The surface this binder covers is a largely hydrophobic stretch of helices, joined by a lysine-bearing loop, on an HTH hxlR-type domain-containing protein from a Candidatus Lokiarchaeota archaeon.

Target sequence: MELENIPENEDKLEWHCVTNHINSTCSTECLLRSVFDLFGKKFTLLIVRLLLVNKKMRFNELEKEIGGSPKTITQRLRDLEEKGLVSRKVYNEIPIRVEYSLTEAGVALDSVFSTISKWVKLWIIK

The starting minibinder, which meets it with its second and third helices: PSSFLDLPVEEMNDPEFQEIYRFMLFSYSILLRELKKNGGSPEEIERLNKFFTDQLEEVAKNFAND

All structures and binding effects here come from computer modelling, with nothing measured. Each design swaps binder residues in the template, the best design so far, and is compared with it.

What does Ile20Met + Arg22Tyr + Ser27Thr + Glu34Asp do? In the second helix, Ile20 touches target Phe39 and Phe113, Arg22 hydrogen-bonds to target Ser117 near Lys121, Ser27 meets target Leu32, and Glu34 has no steady partner. Predicted binding is weaker. Met20 trades Phe113 for Phe36 and Gly40, and Tyr22 reaches Ile125 but drops the hydrogen bond; either loss might matter.

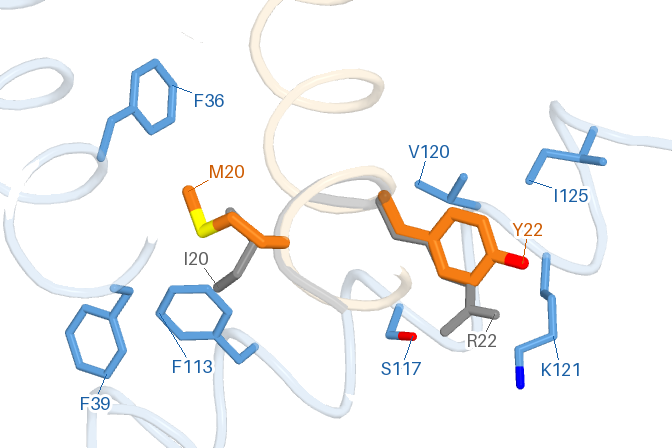
Arg22Tyr and Ile20Met near target Phe36, Phe39, Phe113 and Val120, with old side chains gray, new ones orange and target residues blue. The close-ups each come from a single predicted structure, whose polar contacts are dashed; the description keeps to bonds found in a majority of the models.

How about Ile30Thr + Glu34Gln, where neither old residue steadily touches the target? Predicted binding is about the same, and the template stays. The new residues find no partners either, which probably explains the tolerance.

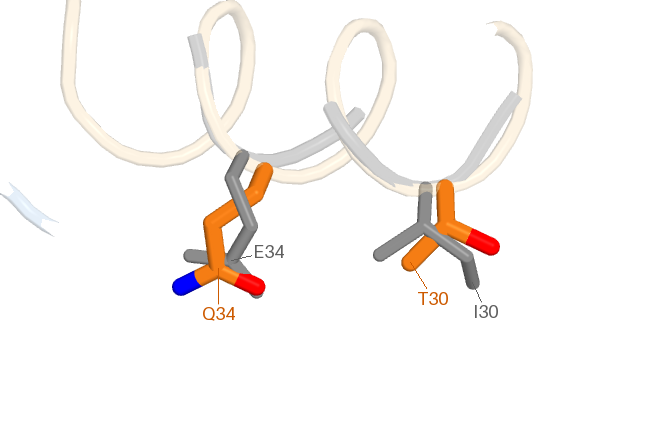
Glu34Gln and Ile30Thr, with no target residue close enough to draw.

What comes of Arg22Tyr + Phe26Tyr? Arg22 lies near the like charge of target Lys121, while Phe26 rests on target Ile116, Trp119 and Val120. Predicted binding strengthens, making this the template. The binder shifts: Tyr22 covers Val120, Tyr26 adds Thr115, and binder Leu25 and Ser29 reach Trp119. Less repulsion and better cover of Trp119 may help, though Arg22Tyr was also in a weaker design, so its company appears to matter.

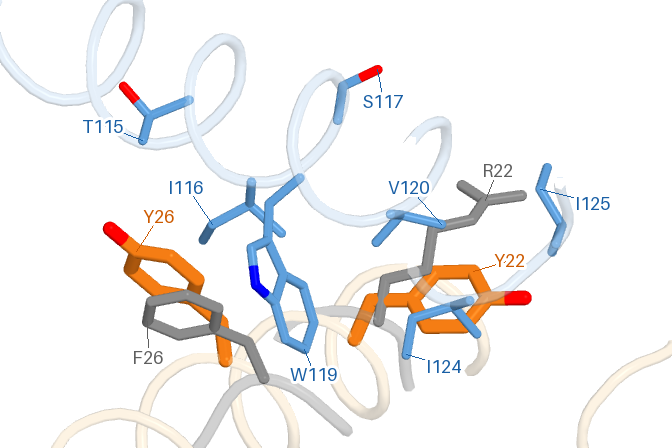
Arg22Tyr and Phe26Tyr beside target Thr115, Ile116, Trp119 and Val120.

And Phe51Tyr + Asp66Trp? Phe51, in the third helix, nestles among target Trp15, Glu29, Leu32, Arg33 and Phe36; terminal Asp66 touches target Lys42. The result is weaker predicted binding. Trp66 gains contacts, including target Phe43, but the binder moves and Tyr51 keeps only Phe36. The added hydroxyl may fit that pocket poorly.

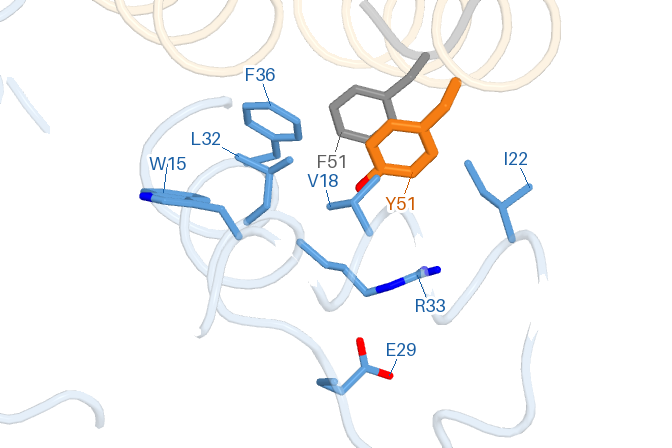
Phe51Tyr with target Trp15, Glu29, Leu32, Arg33 and Phe36.

What follows from Phe23Met + Glu34Gln? Phe23 sits against target Val35, Phe36 and Ile116, and Glu34 now grazes target Leu13. Predicted binding hardly changes, so neither swap is kept. Met23 meets Phe39 and Ile116, suggesting that a flexible hydrophobic chain can stand in for the ring.

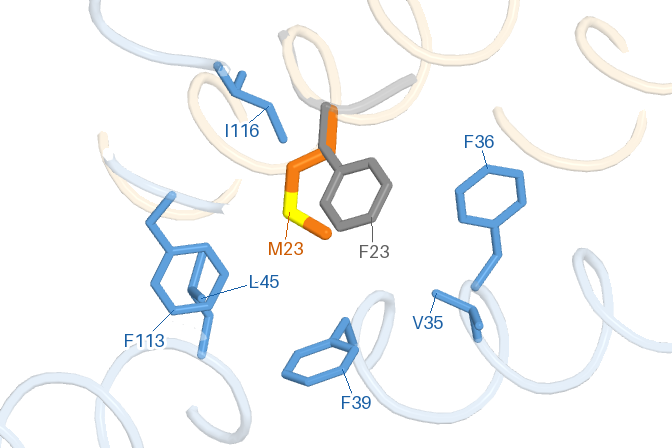
Phe23Met among target Val35, Phe36, Phe39 and Ile116.

Where does Leu25Met + Glu34Gln + Phe51Ala + Phe63Glu lead? Leu25 touches target Trp119 and Ile124, Glu34 is peripheral, Phe51 fills its pocket, and Phe63 lies along target Gly40, Lys41 and Lys42. Predicted binding is far weaker, with no reliable placement of the binder. Removing both rings plausibly costs too much buried surface.

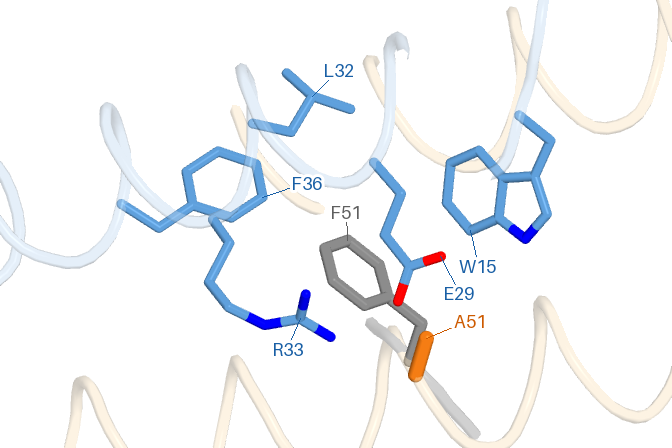
Phe51Ala, laid onto the template's pose, with target Trp15, Leu32 and Phe36.

What about Met24Tyr + Leu25Phe + Phe63Lys? Met24 leans on target Phe36, Leu25 on target Trp119, and Phe63 on the lysine loop. Predicted binding is much weaker, and the arrangement becomes uncertain. The new rings may crowd the interface, and binder Lys63 could repel the target's lysines.

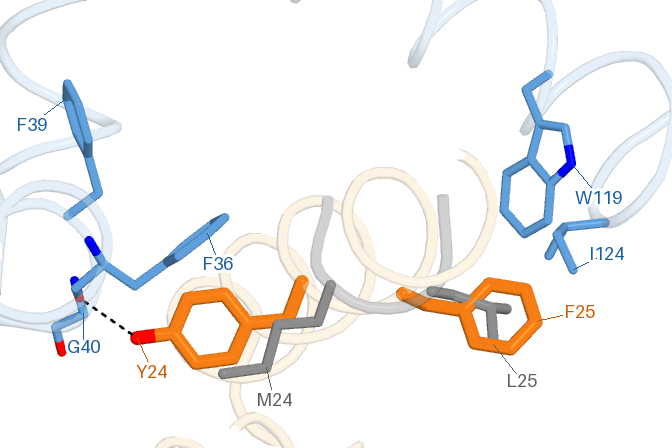
Met24Tyr and Leu25Phe near target Phe36, Trp119 and Ile124.

How does Asp14Asn + Glu16Lys + Glu34Asp fare? Asp14 brushes target Lys42 and Glu34 is marginal, while Glu16 hydrogen-bonds to the target backbone from Phe43 to Leu46. Predicted binding weakens sharply, leaving no trustworthy pose. A target helix begins there, and its exposed backbone NH groups likely welcome a carboxylate, a role lysine cannot fill.

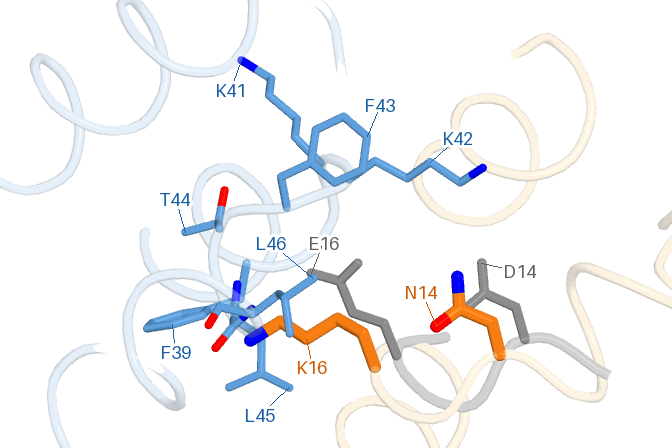
Glu16Lys and Asp14Asn, laid onto the template's pose, near target Lys42, Phe43, Thr44 and Leu45.

What happens with Glu19Asp + Lys37Tyr + Phe63Leu? Glu19 touches target Leu45 and forms a salt bridge with target Arg49, Lys37 has no steady partner, and Phe63 covers the loop. Predicted binding comes out far weaker. Leu63 retains the loop contacts and Asp19 the bridge, but Asp19 leaves Leu45, and binder Glu16 loses backbone bonds as the pose moves. Smaller side chains may seat the binder differently.

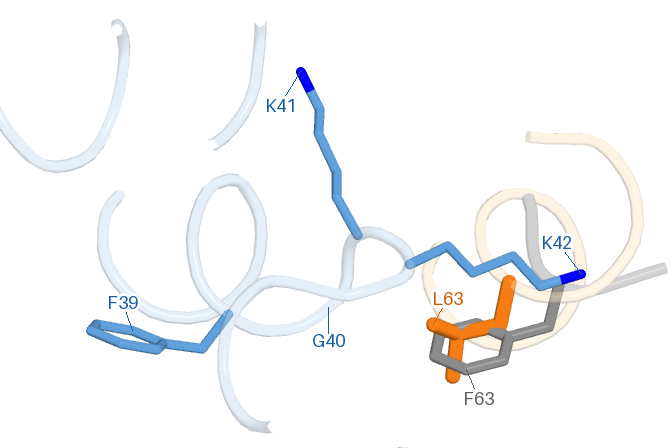
Phe63Leu beside target Gly40, Lys41 and Lys42.

And Glu16Asp + Tyr26Phe + Lys61Asp? Glu16 caps the target helix, Tyr26 touches target Thr115, Ile116 and Trp119, and Lys61 lacks steady contact. This gives much weaker predicted binding. The binder shifts and Phe26 loses Thr115. Asp16 pairs with target Arg49 but keeps only the Leu46 backbone bond, suggesting that reach matters as well as charge.

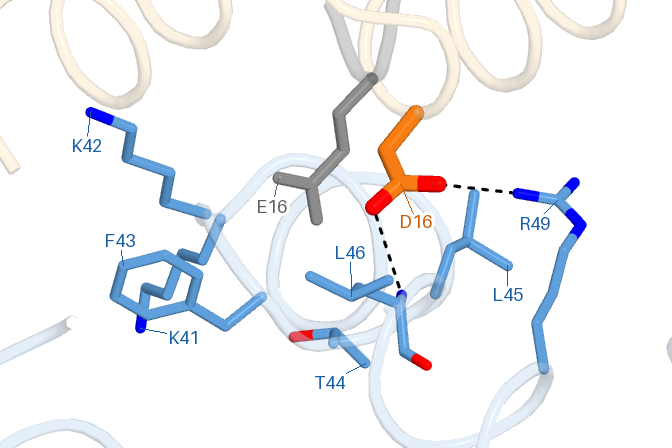
Glu16Asp with target Phe43, Thr44, Leu45, Leu46 and Arg49.

What does Glu19Tyr + Tyr22Ile + Met24Leu bring? The old residues meet target Arg49, Val120 and Phe36, respectively. Predicted binding is far weaker, and no pose is dependable. Tyrosine cannot make the salt bridge, a possible cost, but the swaps cannot be separated.

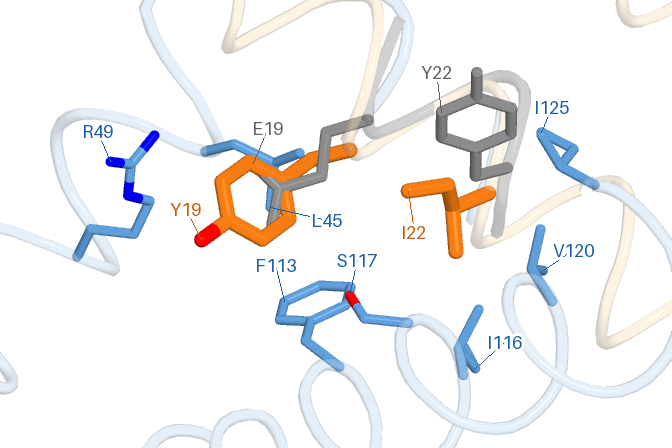
Glu19Tyr and Tyr22Ile near target Leu45, Arg49 and Val120.

How about Glu16Ser + Glu19Tyr + Gln55Tyr + Phe63Tyr? The glutamates hold the target's helix start and Arg49, Gln55 touches target Phe36, and Phe63 lines the loop. Predicted binding weakens greatly, with the binder's position unresolved. Losing both acidic anchors is a likely cause.

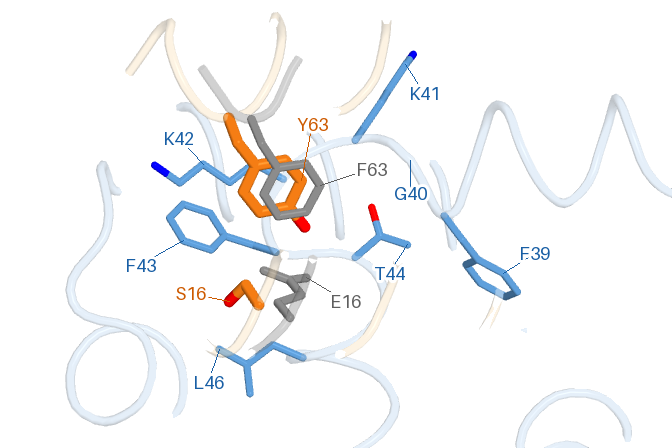
Glu16Ser and Phe63Tyr near target Gly40, Lys42, Phe43 and Thr44.

What comes of Ser27Ile + Glu34Gln + Ala60Ile? Ser27 touches target Leu32, Glu34 skims target Leu13, and Ala60 has no steady partner. Stronger predicted binding makes this the template. Ile27 stays on Leu32, binder Phe23 regains target Phe113, and Gln34 and Ile60 make no lasting contact. Isoleucine may suit the hydrophobic Leu32 better than serine, though no design tests it alone.

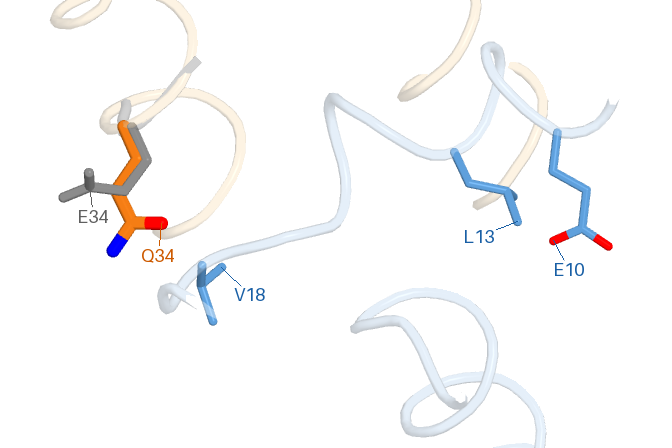
Glu34Gln near target Glu10, Leu13 and Val18.

Where does Glu19Tyr + Ile20Thr + Ser29Trp + Phe51Lys lead? Glu19 pairs with target Arg49, Ile20 touches target Phe39 and Gly40, Ser29 meets target Trp119, and Phe51 occupies its pocket. Predicted binding is far weaker. In a shifted pose, Trp29 keeps Trp119, but Tyr19 has no salt bridge, Thr20 leaves Phe39, and Lys51 only grazes Glu29. The emptied pocket probably contributes.

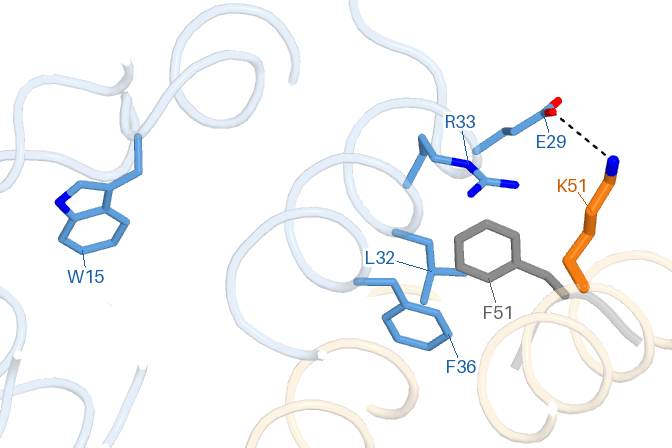
Phe51Lys with target Trp15, Glu29, Leu32 and Arg33.

What about Phe23Met + Ser29Thr + Glu57Ala + Asp66Thr? Phe23 touches target Val35, Phe36, Phe113 and Ile116, and Ser29 target Trp119. Glu57 lacks steady contact, while Asp66 meets target Lys42 and bridges to Arg76. Predicted binding is stronger, and this becomes the template. Met23 holds Phe36 and Ile116, Thr29 keeps Trp119, and Thr66 gives up the bridge but adds Phe43. Binder Ile27 gains target Phe36 and binder Phe52 gains Leu32, so closer packing overall may be responsible.

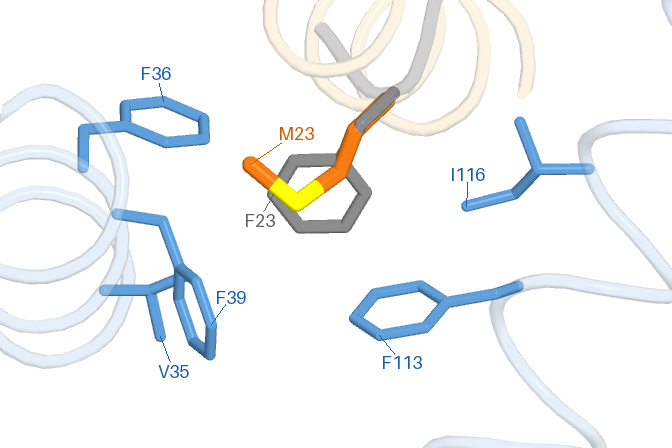
Phe23Met among target Val35, Phe36, Phe113 and Ile116.

And Met24Tyr + Phe63Gln? Met24 rests on target Phe36, and Phe63 spans the loop. Much weaker binding is predicted. Tyr24 adds a hydrogen bond to the Phe36 backbone, but Gln63 keeps only Lys42, and binder Glu16 loses its bonds to target Leu45 and Leu46. Loosening around the loop seems to outweigh the new bond.

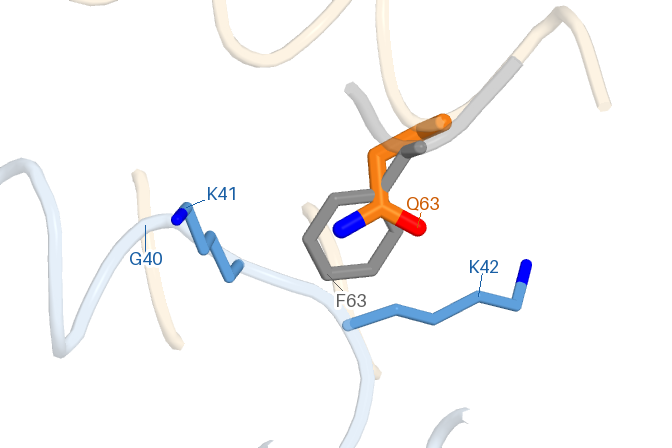
Phe63Gln beside target Gly40, Lys41 and Lys42.

The best design carries Arg22Tyr + Phe23Met + Phe26Tyr + Ser27Ile + Ser29Thr + Glu34Gln + Glu57Ala + Ala60Ile + Asp66Thr, and its predicted binding is far stronger than the start's, with a confidently modelled interface.

Its sequence: PSSFLDLPVEEMNDPEFQEIYYMMLYIYTILLRQLKKNGGSPEEIERLNKFFTDQLAEVIKNFANT

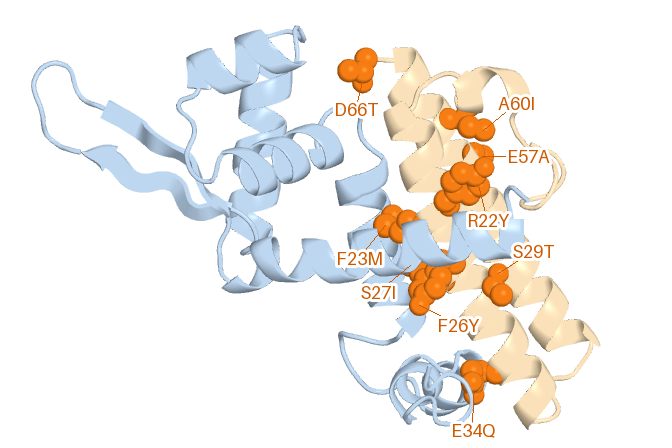
The whole final complex, with the target pale blue, the binder pale orange and side chains that differ from the start as orange spheres.

For this target, the predictions favor glutamate at binder positions 16 and 19, long enough to cap the target helix and to span Leu45 and Arg49. They favor phenylalanine at 51, in the pocket by target Trp15 and Leu32, and at 63, along the lysine loop. Between these anchors, hydrophobic binder residues Ile20, Met23, Met24 and Ile27 cover target Leu32, Phe36 and Phe39, while binder Tyr22, Leu25 and Tyr26 cover the patch around target Trp119 and Val120. Binder position 34 appears to tolerate change. Although swaps always came in groups, the predictions argue against shortening or removing either glutamate, replacing either anchoring phenylalanine, even with tyrosine, or putting a ring in place of Met24.